# A two-helix minibinder against an ArsR/SmtB family transcription factor

A tryptophan, one of a pair set among other aromatic and aliphatic side chains, is the landmark of this helical site. It belongs to an ArsR/SmtB family transcription factor from the Brucella/Ochrobactrum group.

Target sequence: MIQNDIFKALSDPTRRTIFEKLASGSMNAVTLRQGMEISQPAMSQHLSVLRNAKLVREERQGRFVNYEVDPEGLALIAEWLAKYRAYWPARIDALKILLKDMDQ

Starting binder, 66 residues: SEAEELLEEIEELNKLVQSLIKAAEKTSNPGKRISIIVDIYEIDVEKDELVDRILELAEEEAEESQ

Co-folded model of the target and the binder:
Amino acid sequence: MIQNDIFKALSDPTRRTIFEKLASGSMNAVTLRQGMEISQPAMSQHLSVLRNAKLVREERQGRFVNYEVDPEGLALIAEWLAKYRAYWPARIDALKILLKDMDQ
Amino acid sequence: SEAEELLEEIEELNKLVQSLIKAAEKTSNPGKRISIIVDIYEIDVEKDELVDRILELAEEEAEESQ
């Protein structure tokens, strides 16, 4: 599931912090690291994970690279939520049937 | 029974998720909305673990019944 990659990327507290900073506005990796106690290679790896999950994208301005929230990732999250709301009522009903069969 | 108690817990978590969905729909801040949605996902993982435990209990009962 593509949605698994998104939630795995956001399960890390450092990557959630990065995403929240970018939700406030695009910025380059140097600015993003300010106030965070992580190395430049670690930041680069976190951004790669977020980019591969479609949560952030690069915005090139000449020679400079800024990062911003990727609308595709947000759309995939919304799609996941809509599908999952329909899924659970059916699953609960199946579990109730299972428990009735156990009593017999 | 333990299985019935676990199902009740799942139903309570579903109620919590519904309230979190409503909160996410009301927030305009994208970062805050995503944080709520991650919470929903983490609760969903917990619900899956509870389902797995119910299924384990059902399997144990079937083995005991021959």

Every structure and outcome here is computed, and none has been confirmed by experiment. Edits always name binder residues. Each mutant is made from, and compared with, the working design, meaning the best so far.

## N14H + I40V

Does N14H + I40V reduce predicted binding?

Result: No, it increases it, and this mutant becomes the working design. On helix 1, N14 only grazes target W88 and I92, whereas histidine rests against both, plausibly helped by its flat ring. On helix 2, valine keeps isoleucine's contact with target W80. Binder D39 also gains a salt bridge to target R16. Neither edit can be credited alone.

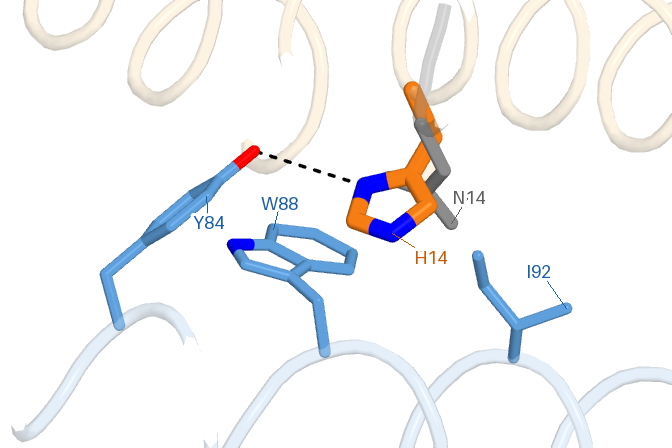
N14H beside target Y84, W88 and I92, with the old side chain gray, the new one orange and target residues blue. These views use one predicted model apiece and draw its polar contacts as dashes; only those that persist from model to model count as bonds in the text.

## S35W + V40A

Suppose S35W + V40A is introduced. What happens to predicted binding?

Result: It decreases. Serine 35 on helix 2 hardly reaches the target, while tryptophan lies against target R16 and hydrogen-bonds to E20. Alanine 40, however, loses target W80, and binder I10, I34 and I37 each lose a hydrophobic partner. These losses may outweigh the gains.

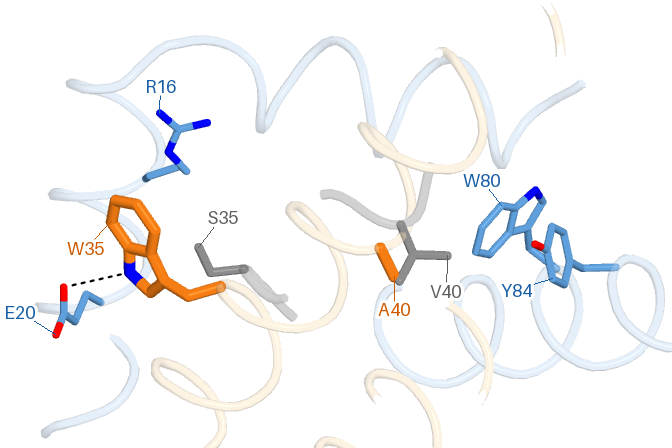
S35W + V40A with target R16, E20, W80 and Y84.

## D39S + A58N + E61Q

Would D39S + A58N + E61Q make a stronger or weaker binder in the model?

Result: Neither; it is comparable, so the working design stands. Serine 39 gives up the salt bridge to target R16. Further along helix 2, N58 keeps alanine's contacts with target L98 and M102, and Q61 adds a hydrogen bond to the M102 backbone. The salt bridge seems dispensable or compensated.

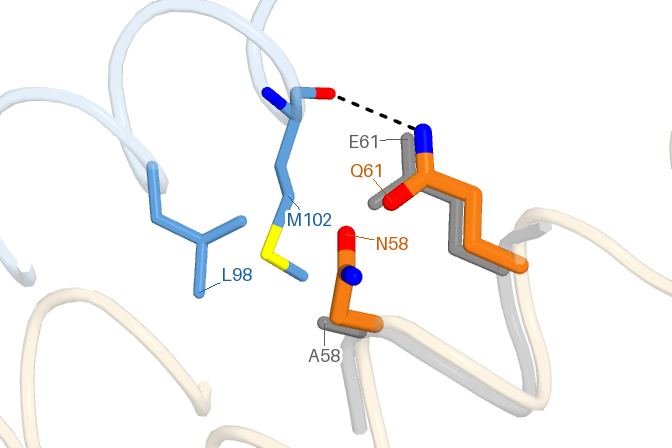
A58N + E61Q beside target L98 and M102.

## G31A + S35N

Would you expect G31A + S35N to destabilise the complex?

Result: No, predicted stability stays about the same, and the edits are not kept. Both positions, early in helix 2, previously just brush the target. Alanine now touches target E20 and asparagine hydrogen-bonds to it, but binder V38 and D39 lose target R16, perhaps cancelling the benefit.

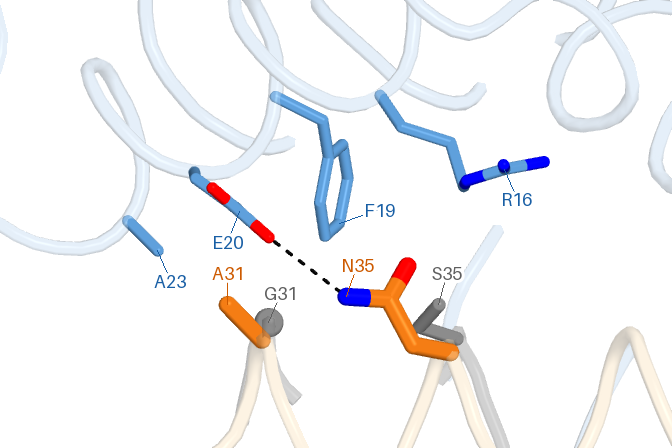
G31A + S35N near target R16, F19, E20 and A23.

## L7Q + Y41K

Does L7Q + Y41K do anything to predicted binding?

Result: Not really, and neither edit is carried forward. Leucine 7 on helix 1 meets target L95, K96 and L99; glutamine retains only L99. Lysine 41 on helix 2 loses tyrosine's hydrogen bond to target N4 but still lies against F7 and W80, presumably using its long carbon chain. The contacts do not explain why these losses cost so little.

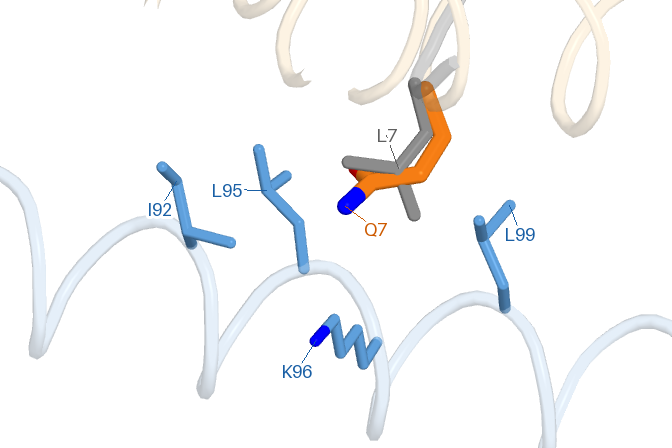
L7Q with target I92, L95, K96 and L99.

## E4S + A58I

Does E4S + A58I reduce predicted binding?

Result: No, it holds, and the working design is unchanged. Serine 4 removes a negative charge near target D103. Isoleucine 58 adds target L99 to alanine's partners, L98 and M102. Both changes look chemically favourable, so contacts alone leave the tie unexplained.

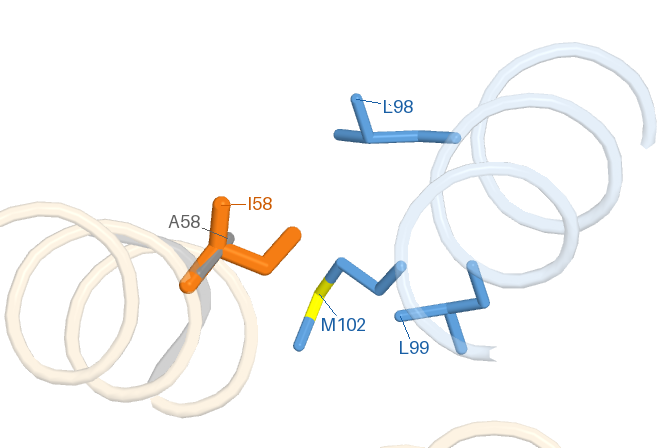
A58I against target L98, L99 and M102.

## I10A + I37K

What happens to predicted binding when I10A + I37K is introduced?

Result: It falls sharply, and the model finds no reliable placement for the binder. In the working design, I10 touches target I92, while I37 sits among target F7, I77 and L81. Burying a charge in that oily patch is a likely problem, though shortening residue 10 may contribute.

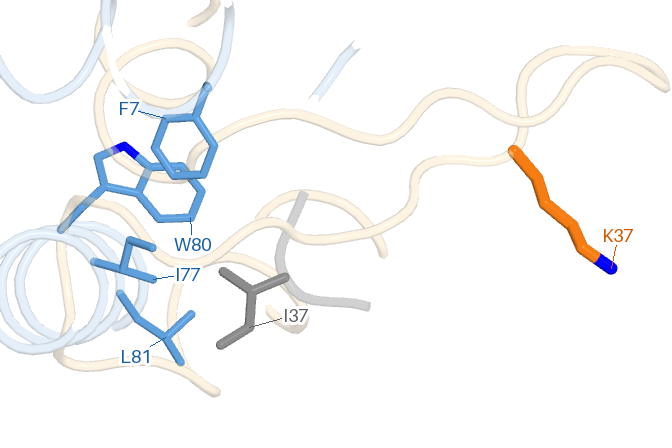
I37K laid onto the earlier design's pose, with target F7, I77, W80 and L81.

## I21A + V40I + A58N

Would you call I21A + V40I + A58N a stronger or weaker binder?

Result: Weaker, by prediction. Alanine 21 on helix 1 loses isoleucine's hold on target L81 and R85. Isoleucine 40 adds target L81 to its W80 contact, and N58 keeps target L98 and M102. Since A58N has appeared in a neutral mutant, suspicion falls on the other two edits.

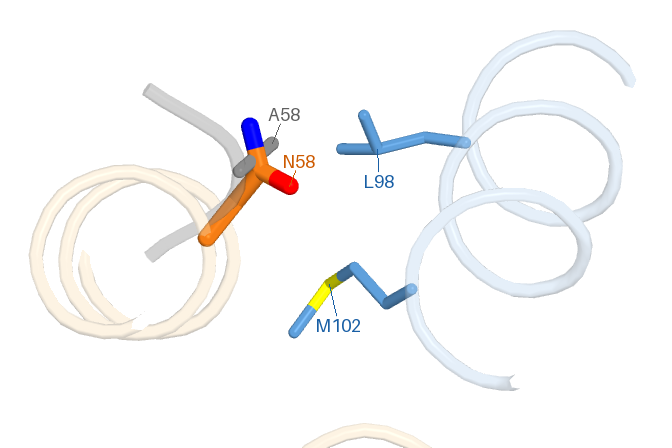
A58N beside target L98 and M102.

## D44S + V51S

Is D44S + V51S expected to destabilise the complex?

Result: No, the model suggests a more stable complex, and this becomes the working design. On helix 2, D44 touches target W80 and W88 and hydrogen-bonds to W88; serine instead sits against W80 and Y84. Serine 51 trades valine's packing with target W88, R91 and L95 for a hydrogen bond to R91. Binder D48 loses its salt bridge to that arginine. Removing a charge from among aromatic rings may help, but the edits are not separated.

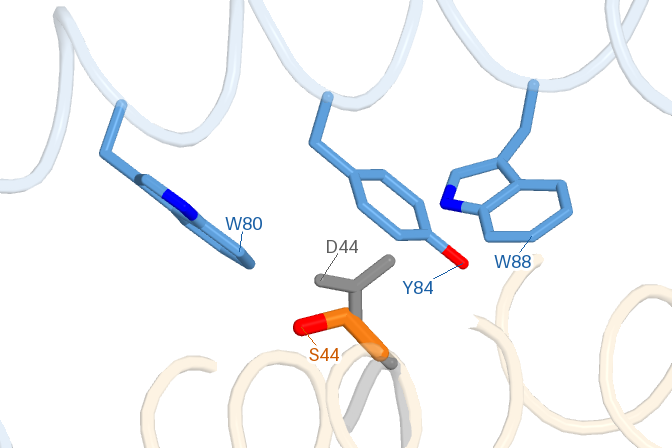
D44S among target W80, Y84 and W88.

## P30T + V38Y + K47M

Does P30T + V38Y + K47M affect predicted binding at all?

Result: Yes, it strengthens it, and all three helix 2 edits join the working design. Proline 30 only skims target A23, whereas threonine meets target L74. Tyrosine 38 adds target S11 to valine's partners F7, L10 and R16. Methionine 47 swaps lysine's hydrogen bond to target Y84 for packing against it, and keeps W88. Binder H14 now hydrogen-bonds to Y84. Better nonpolar coverage may explain the shared gain.

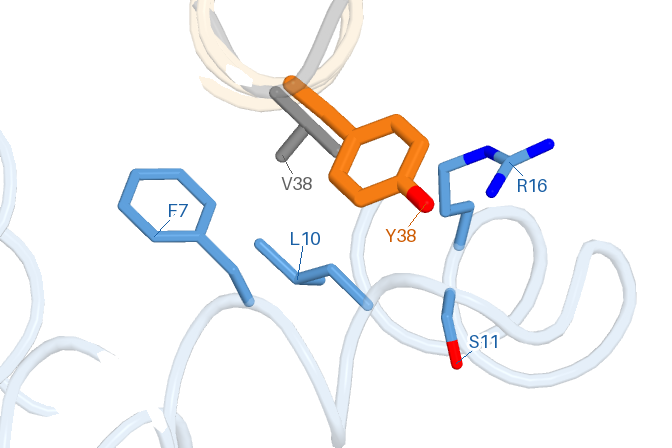
V38Y with target F7, L10, S11 and R16.

## E4D + I10F + E61N

Does E4D + I10F + E61N reduce predicted binding?

Result: Yes, greatly. Aspartate 4 keeps the like charge near target D103, and N61 still touches target M102. Phenylalanine 10 adds target L95 to isoleucine's W88 and I92, but binder L7 loses L95 and H14 loses target Y84. The bulky ring may displace helix 1.

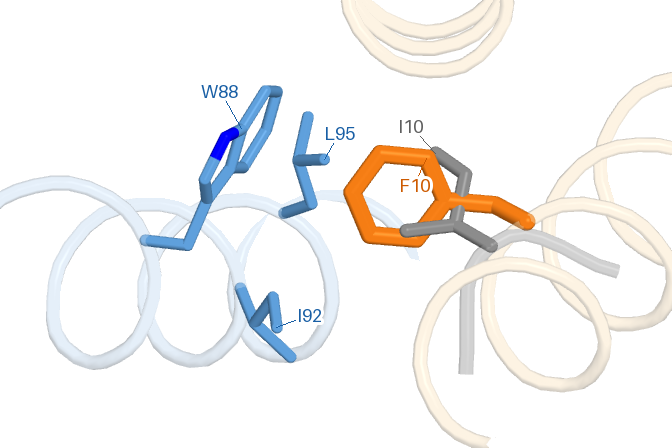
I10F against target W88, I92 and L95.

## H14K + D48Y

Suppose we introduce H14K + D48Y. How does predicted binding respond?

Result: It decreases. Lysine 14 touches target W88 and I92 but loses histidine's packing and hydrogen bond with Y84. Tyrosine 48 lies against target Y87 and W88, which aspartate scarcely reaches. Losing Y84 may cost more than the new ring supplies.

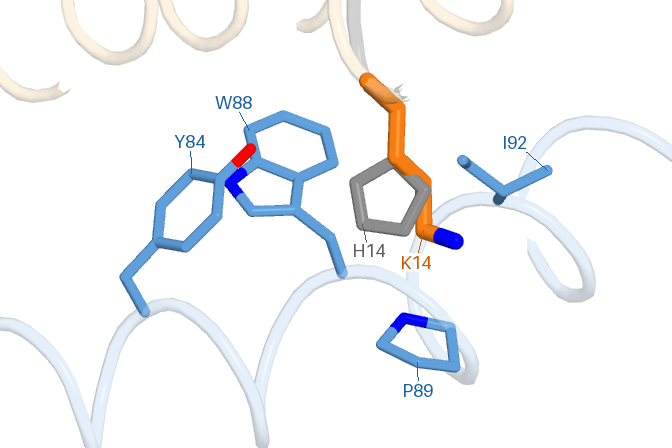
H14K near target Y84, W88, P89 and I92.

## V40D + M47A

If V40D + M47A were made, would the modelled binder be stronger or weaker?

Result: Far weaker, with no dependable binding pose. The edits put a carboxylate where valine meets target W80 and remove most of the side chain that covers target Y84 and W88. Either could undermine packing on this aromatic surface.

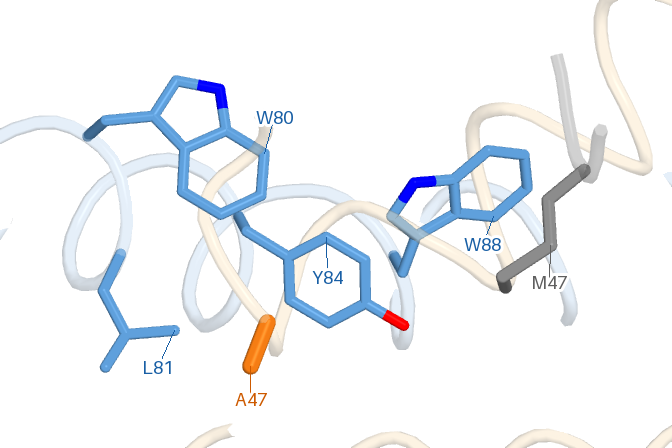
M47A laid onto the earlier design's pose, with target W80, L81, Y84 and W88.

## Y41Q + Q66L

Would you expect Y41Q + Q66L to destabilise the complex?

Result: Yes, it is predicted to be less stable. Residue 66, at the binder's tail, has no lasting target contact in either form. Glutamine 41 still touches target F7 and W80 but may cover them less well than tyrosine. A ring does not appear essential, since lysine was tolerated in an earlier mutant.

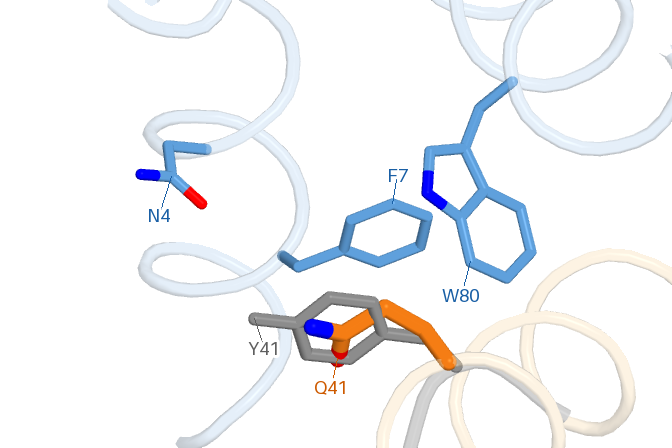
Y41Q with target N4, F7 and W80.

## V17A + Y38V + D48S

Does V17A + Y38V + D48S change predicted binding?

Result: Not really, so the working design stays. Alanine 17 on helix 1 keeps valine's contact with target Y84, and residue 48 remains marginal. Valine 38 gives up target S11, while binder D39 and E42 gain salt bridges to target R16, possibly compensating.

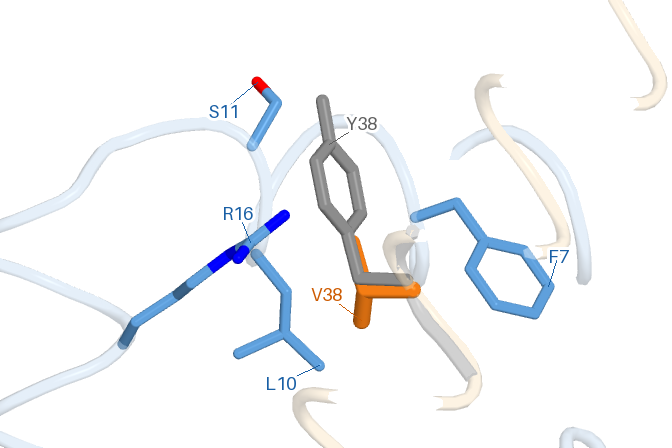
Y38V beside target F7, L10, S11 and R16.

## E25Y + V40W

Does E25Y + V40W reduce predicted binding?

Result: Yes, by a wide margin. Tyrosine 25 on helix 1 loses glutamate's salt bridge to target R85. Tryptophan 40 spreads beyond target W80 to L81, Y84 and R85, while binder I21 loses L81 and R85, and T30 loses target L74. The large ring may crowd out its neighbours, adding to the cost of the lost charge pair.

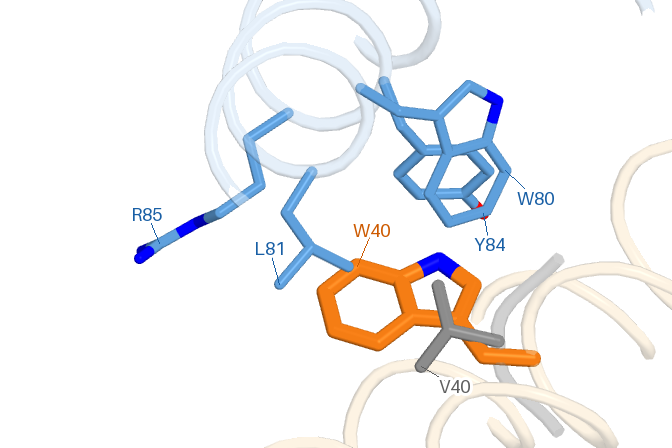
V40W with target W80, L81, Y84 and R85.

## What this target wants

The best design carries N14H + P30T + V38Y + I40V + D44S + K47M + V51S. It is predicted to bind far better than the starting binder, with a confidently modelled interface.

Final sequence: SEAEELLEEIEELHKLVQSLIKAAEKTSNTGKRISIIYDVYEISVEMDELSDRILELAEEEAEESQ

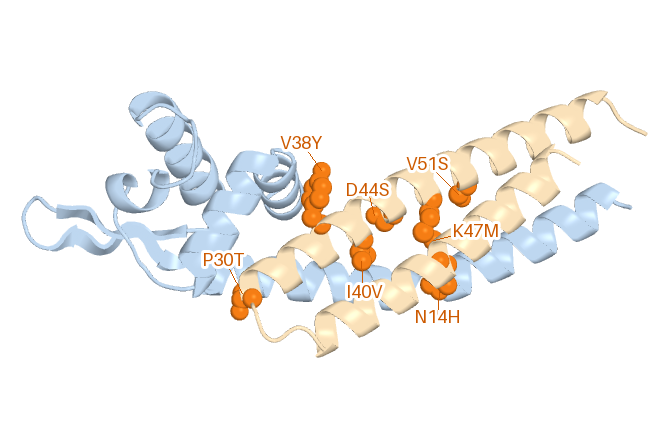
The final complex, with the target pale blue, the binder pale orange and side chains that differ from the start as orange spheres.

Because edits come in groups, each preference is an inference. The predictions favour nonpolar coverage of target W80, Y84 and W88: a compact valine at binder position 40, tyrosine at 41 and methionine at 47, with a small, uncharged serine at 44. Binder H14 supplies both a ring and a hydrogen bond to target Y84.

Around this centre, the predictions favour isoleucine at binder positions 10, 21 and 37, with I34 and T30 covering target L74. Binder E25 and S51 offer polar partners to target R85 and R91. Positions 4, 7, 38 and 58 appear more forgiving.

The changes to avoid are those found in the mutants predicted to bind worst: charge at binder positions 37 or 40, bulky rings at 10 or 40, alanine at 10 or 47, and loss of the E25 salt bridge. Extra contacts at one position are a poor guide when neighbouring residues lose theirs.